# Fitting a two-helix minibinder to a tyrosine-rich site

One tyrosine stands out on this target, the beta subunit of a C-deglycosylation enzyme from a Clostridiaceae bacterium: it sits in a loop where both helices of a 64-residue minibinder meet it.

Target sequence: MKFPGYAIVPDSLRNEVSTRGQTVGFCFDLKLRYYRGHYLSCTDEFVLKVDGREIDPGRISFGINGKRLPVPLLPQLASEFWQVTHLAKIQVEQLGGLKPGEHEIDLTFMLRSPYMPNFDPSTPNRYVQIDNCDAGRFTVGTAL

Starting binder: GKELERILRQALRAAIDVKRRFREVRDRNGGDSEELDEDEYLLKENYEELLKYAQKVMKKMANQ

This is the structural model for those sequences.
């Protein structure tokens, strides 16, 4: 199921600067396009592309509940609940961050709804999926 | 069977809860505008999709 509106929060793309003044990466905010929250263990797919290049999942963190959670671990995080009213912070480790200007961001983010079995025999998915994918062109804002 | 009946009840309950949340959000926003904000529109679309899912479950029950 894919719902209207953004998943990648407009005007949220920004570089991150360390306390020593070095640009250490970039981040953006992410909305869950659903009526309720989900446990992160319901993650079926998370793939981030920036300017046509796939970002190594090991350099990506998912920020909720005051925690910075490695993206490769999301399917195992059965105790981490993402509330629908809370934005997640997606952080990417990349020395130098993004160059000023516009960048293409393409997020594949699929979650399953374990309370909604899928009865369609034409799909391999056992559960109805929440399509939280988004793509667009985003301008890097001023850090902080 | 009983599993499909439970799934249907759960889907219909979710739809009722979403409709209640839609009314609550709309009331906070003043309630009388024909134009829906983004949160209201999201809840309306969720309600419609939950009803479509419930219809699929009912069709599955009728075919068993």
């Amino acid at each position: 199921m894919k719902f209207p509106g953004y998943a990648i929060v407009p005007d949220s793309l920004r570089n991150e600067v360390s306390t020593r003044g070095q640009t250490v990466g970039f981040c953006f905010d992410l909305k869950l396009r659903y009526y309720r929250g989900h446990y992160l263990s319901c993650t079926d797919e998370f793939v981030l592309k920036v300017d046509g290049r796939e970002i190594d999942p090991g350099r990506i963190s998912f920020g909720i509940n005051g925690k910075r959670l490695p993206v490769p671990l999301l399917p195992q995080l059965a105790s981490e609940f993402w509330q629908v009213t809370h934005l997640a912070k997606i952080q990417v480790e990349q020395l130098g961050g993004l160059k000023p200007g516009e960048h293409e961001i393409d997020l594949t983010f699929m979650l399953r709804s374990p309370y909604m079995p899928n009865f369609d025999p034409s799909t391999p998915n056992r559960y109805v999926q929440i399509d939280n994918c988004d793509a667009g062109r985003f301008t890097v804002g001023t850090a902080l | 069977g009983k599993e499909l009946e439970r799934i249907l009840r759960q889907a219909l309950r979710a739809a009722i809860d979403v409709k209640r949340r839609f009314r609550e959000v709309r009331d906070r926003n003043g309630g009388d505008s024909e134009e829906l904000d983004e949160d209201e529109y999201l809840l309306k679309e969720n309600y419609e999709e939950l009803l479509k899912y419930a219809q699929k479950v009912m069709k599955k029950m009728a075919n068993q």

That residue is Tyr35. The site also includes the target's loop residues around Phe3 and Pro117, and Lys31 on a strand. All structures and binding outcomes here come from computation, and none is measured. Each mutant is built on and compared with the baseline, the best design so far.

## 1. What happens with Tyr53Met + Lys60Met?

Predicted affinity falls, and the starting design remains the baseline. On the binder's second helix, Tyr53 lies against the target's Met116 and Val128 and hydrogen-bonds to the Pro117 backbone, while Lys60 grazes the target's Phe119. The mutant has no reliable modelled placement. Methionine cannot donate that hydrogen bond, a plausible cause, but this pair does not separate the two changes.

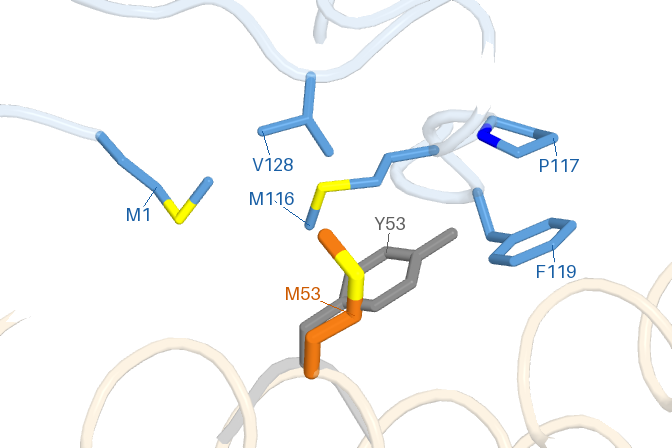
Tyr53Met laid onto the baseline pose, with the old side chain gray, the new one orange, and target residues including Met116, Pro117 and Val128 blue. Each close-up shows one of several predicted models, with close polar atoms joined by dashes; the text counts only contacts that most of the models share.

## 2. How does Glu45Asp fare?

It lowers predicted affinity and is dropped. Glu45, on the binder's second helix, rests against the target's Pro4. Aspartate keeps the charge but is one carbon shorter, so it may lack the reach, although the mutant's pose is too uncertain to show this.

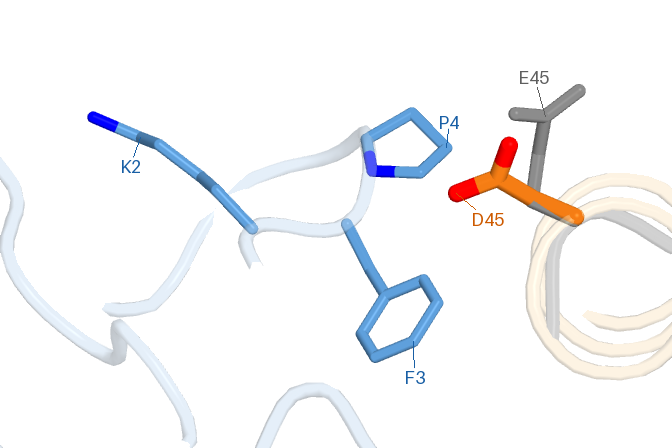
Glu45Asp overlaid on the baseline pose beside the target's Lys2, Phe3 and Pro4.

## 3. What does Leu43Lys do?

Predicted affinity drops, so leucine stays. This second-helix residue touches the target's Tyr35, and with lysine no dependable complex emerges. Partly burying a charge beside the ring probably costs more than burying a hydrocarbon side chain.

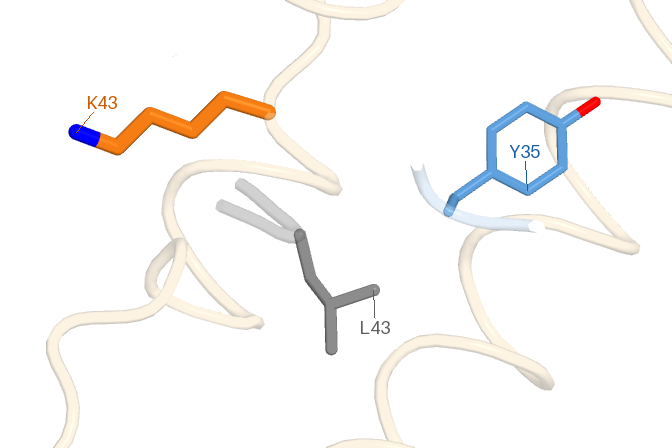
Leu43Lys superimposed on the baseline pose next to the target's Tyr35.

## 4. What comes of Gln10Leu?

The result is a fall in predicted affinity, and the change is discarded. Gln10, on the binder's first helix, only brushes the target's Tyr115, and the mutant cannot be placed with confidence. So faint a contact does not explain the loss.

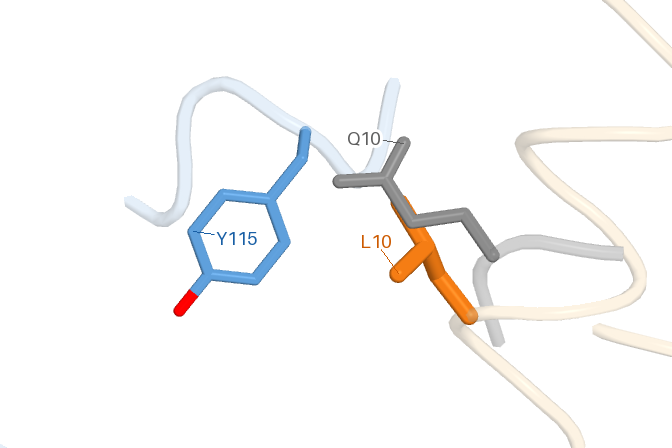
Gln10Leu near the target's Tyr115.

## 5. How does the design respond to Val18Ala?

Predicted affinity rises sharply, making this mutant the baseline. Alanine, like valine, meets the target's Tyr35 from the first helix, and the binder's neighbouring Asp17 now touches that tyrosine too. The smaller side chain may let the helix settle closer, and alanine also favors helical structure more than valine does.

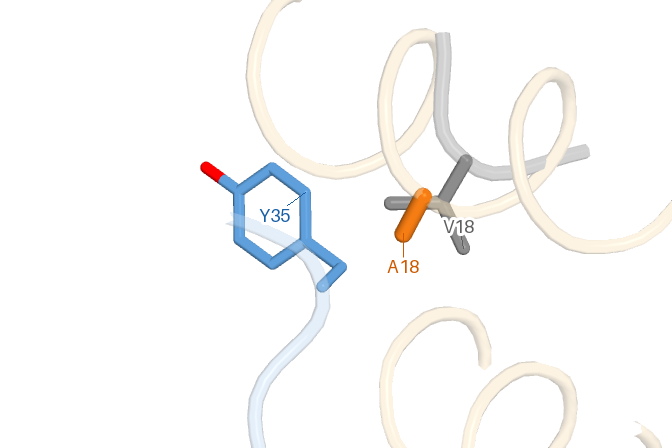
Val18Ala beside the target's Tyr35.

## 6. What is the effect of Leu42Met + Lys56Met?

Together they raise predicted affinity, and both second-helix changes are carried forward. Met42 keeps leucine's contacts with the target's Phe3 and Arg33 and adds Pro4 and Tyr34. Met56 reaches the target's Phe119, whereas lysine has no lasting partner.

Elsewhere, the binder's Glu38 gains a contact with the target's Gly5 and a hydrogen bond to its Tyr6 backbone, while the binder's Tyr53 and Val57 lose touch with Phe119. Flexible, nonpolar methionine plausibly adapts well to these rings, but neither change can be credited alone.

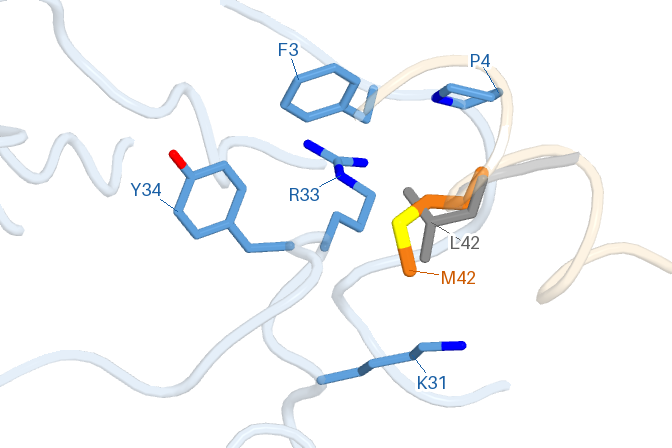
Leu42Met among the target's Phe3, Pro4, Lys31, Arg33 and Tyr34.

## 7. Where does Asn46Ile lead?

Predicted affinity rises, and Ile46 joins the baseline. From the second helix, asparagine contacts the target's Phe3, Tyr34 and Tyr35 and hydrogen-bonds to the Tyr35 backbone. Isoleucine keeps the same neighbours without the bond, suggesting that nonpolar packing is worth more in this aromatic cluster.

The binder's Met42 and Glu49 also pick up the target's Lys31 and Met1, respectively. Its Arg21 stops leaning on Tyr35, and its Glu38 gives up the newly gained interactions.

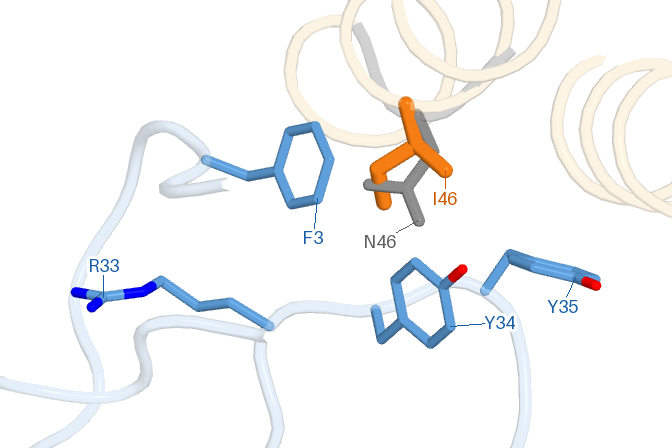
Asn46Ile with the target's Phe3, Arg33, Tyr34 and Tyr35.

## 8. What follows from Leu50Ile + Tyr53Ala?

Predicted affinity falls steeply, and neither change is kept. On the binder's second helix, Leu50 bridges the target's Tyr35 and Met116, while Tyr53 engages its Met116, Pro117 and Val128. The mutant finds no convincing pose. Alanine removes a ring and a hydrogen-bonding group, and isoleucine branches closer to the backbone, so either or both could be responsible.

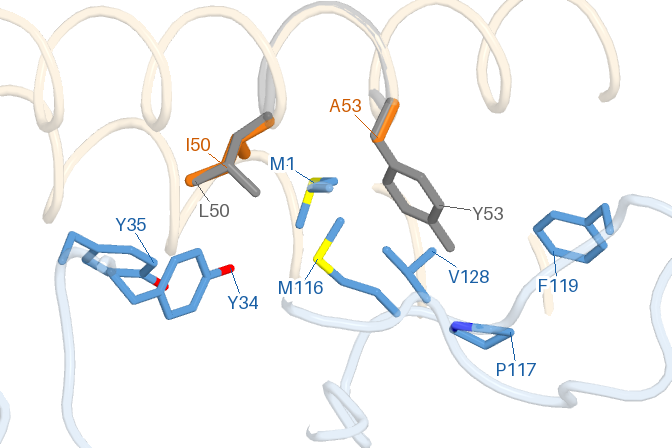
Leu50Ile + Tyr53Ala laid onto the baseline pose, with target residues including Tyr35, Met116, Pro117 and Val128.

## 9. How does Glu45Lys turn out?

Predicted affinity holds about level, and the baseline keeps glutamate. Lysine touches the target's Pro4 just as glutamate does, despite the opposite charge. Taken with Glu45Asp, this suggests that side-chain length matters more here than charge.

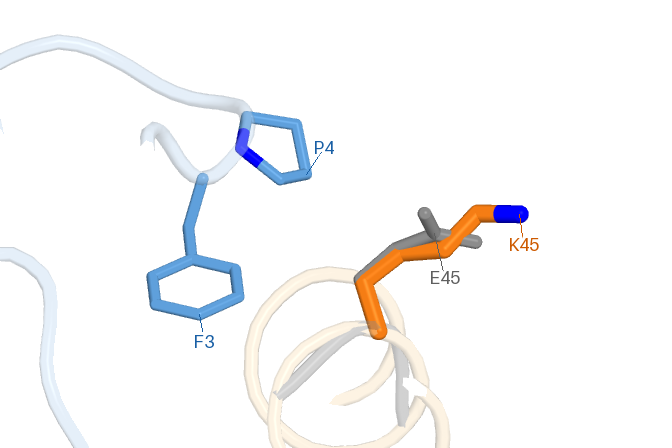
Glu45Lys beside the target's Phe3 and Pro4.

## 10. What does Tyr53Met do on its own?

It brings a large fall in predicted affinity, so tyrosine stays. The mutant's placement is unreliable, but this time the loss traces to a single change. Methionine apparently cannot replace a ring lying against the target's Met116 and Val128 together with a hydrogen bond to its Pro117 backbone.

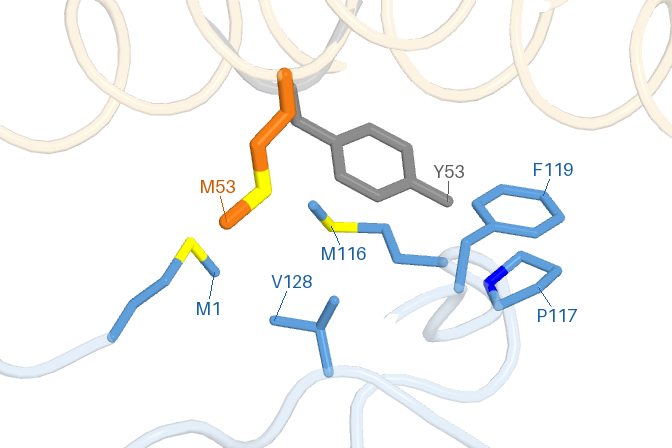
Tyr53Met overlaid on the baseline pose near the target's Met116, Pro117, Phe119 and Val128.

## 11. What happens with Met61Ile?

Predicted affinity is essentially unchanged, and the baseline stands. Near the end of the binder's second helix, neither side chain makes sustained contact with the target, which probably explains the tolerance.

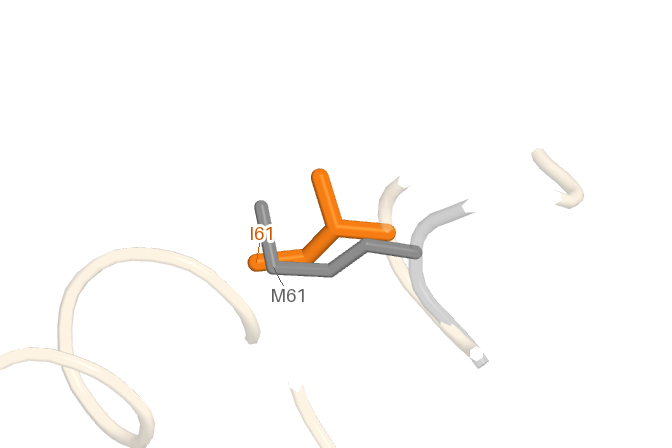
Met61Ile, with no target residue near enough to draw.

## 12. How does Arg13Ser fare?

It leaves predicted affinity about where it is and is not adopted. Neither arginine nor serine engages the target consistently from this first-helix position, so the positive charge appears dispensable.

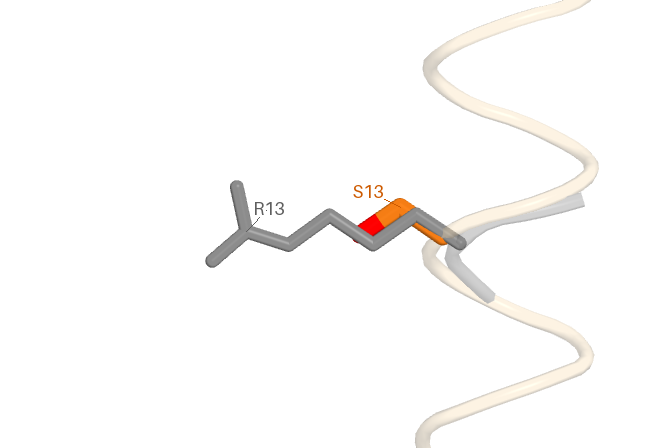
Arg13Ser, with no target residue in drawing range.

## 13. What comes of Ala18Met + Met42Ile?

Predicted affinity plunges, and both changes are dropped. In the baseline, the binder's Ala18 sits against the target's Tyr35, and its Met42 against the target's Pro4, Lys31 and Arg33. The mutant yields no trustworthy complex. Methionine may crowd Tyr35, consistent with the gain from Val18Ala, and stiffer isoleucine may fit position 42 poorly, but their effects cannot be separated.

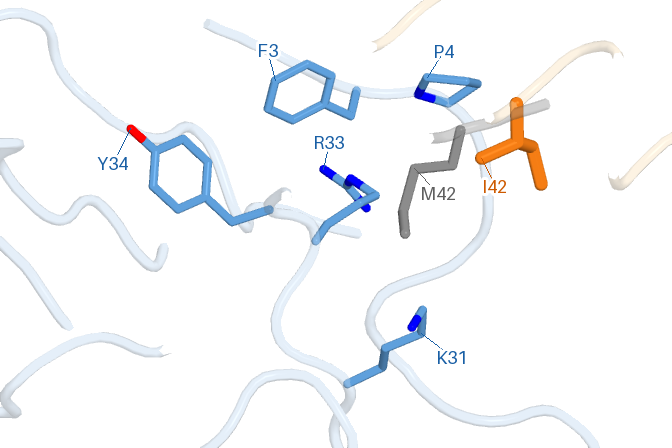
Met42Ile among the target's Phe3, Pro4, Lys31, Arg33 and Tyr34.

## 14. What is the effect of Ile46Ala?

Predicted affinity falls a long way, so Ile46 is retained. Isoleucine nestles among the target's Phe3, Tyr34 and Tyr35, whereas the alanine mutant has no well-defined pose. A lone methyl group probably leaves a gap, offering neither isoleucine's bulk nor asparagine's hydrogen bond.

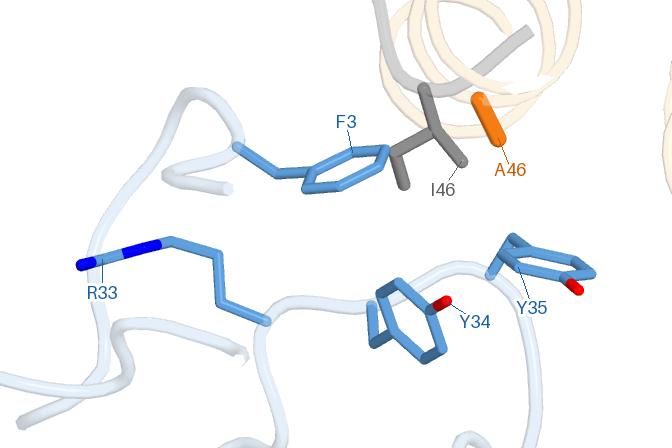
Ile46Ala with the target's Phe3, Arg33, Tyr34 and Tyr35.

## 15. Where does Glu34Asp lead?

Predicted affinity hardly moves, and glutamate stays. This position lies in the binder's connecting loop, where neither acid has a regular target partner, so shortening it presumably sacrifices little.

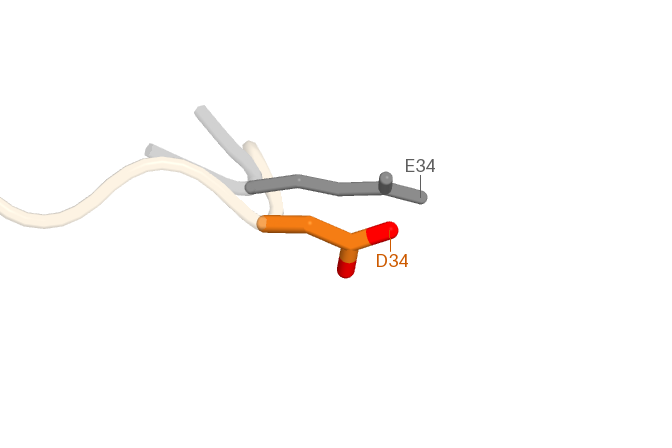
Glu34Asp, with no target residue close enough to show.

## 16. How does Met58Arg turn out?

There is no clear shift in predicted affinity, and the baseline is kept. Neither residue holds a target contact from this second-helix position, which may be why a new charge is tolerated here but not in Leu43Lys.

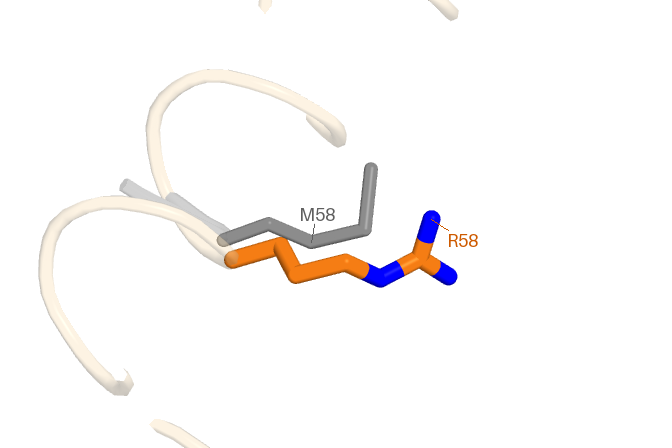
Met58Arg, with the target too distant to draw.

## Which design comes out best?

The best carries Val18Ala + Leu42Met + Asn46Ile + Lys56Met. Its predicted affinity is far above the starting design's, and its interface is modelled with confidence.

Final binder: GKELERILRQALRAAIDAKRRFREVRDRNGGDSEELDEDEYMLKEIYEELLKYAQMVMKKMANQ

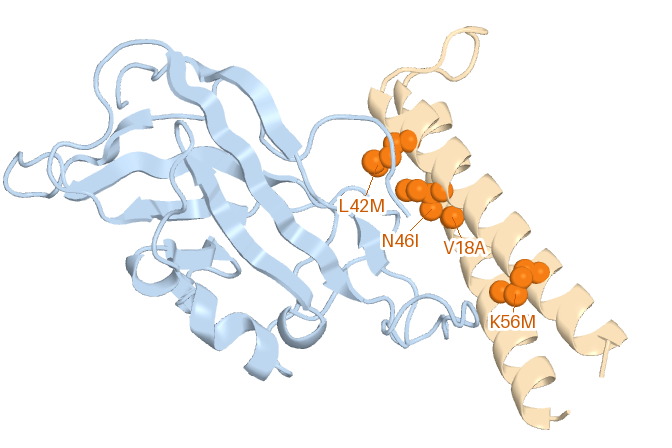
The whole final complex, with the target pale blue, the binder pale orange, and side chains that differ from the start as orange spheres.

## What does this target want from a binder?

The predictions favor snug nonpolar packing around the target's Tyr35: a small alanine at binder position 18, leucine at 43, and a substantial hydrophobic side chain such as isoleucine at 46. The binder's Leu50 links this patch to the target's Met116, where tyrosine is strongly preferred to methionine at binder position 53.

Methionines at binder positions 42 and 56 are favored as a pair, and position 45 appears to need a long side chain of either charge. The binder's Asp39 keeps a salt bridge to the target's Lys31, and its Leu4 and Ile7 touch the target's Phe119 and Pro117, though no mutant tests these.

The predictions argue against extra bulk at binder position 18, leucine at 10, lysine at 43, shorter side chains at 45 or 46, and losing Tyr53. The changes tried away from the interface make little difference.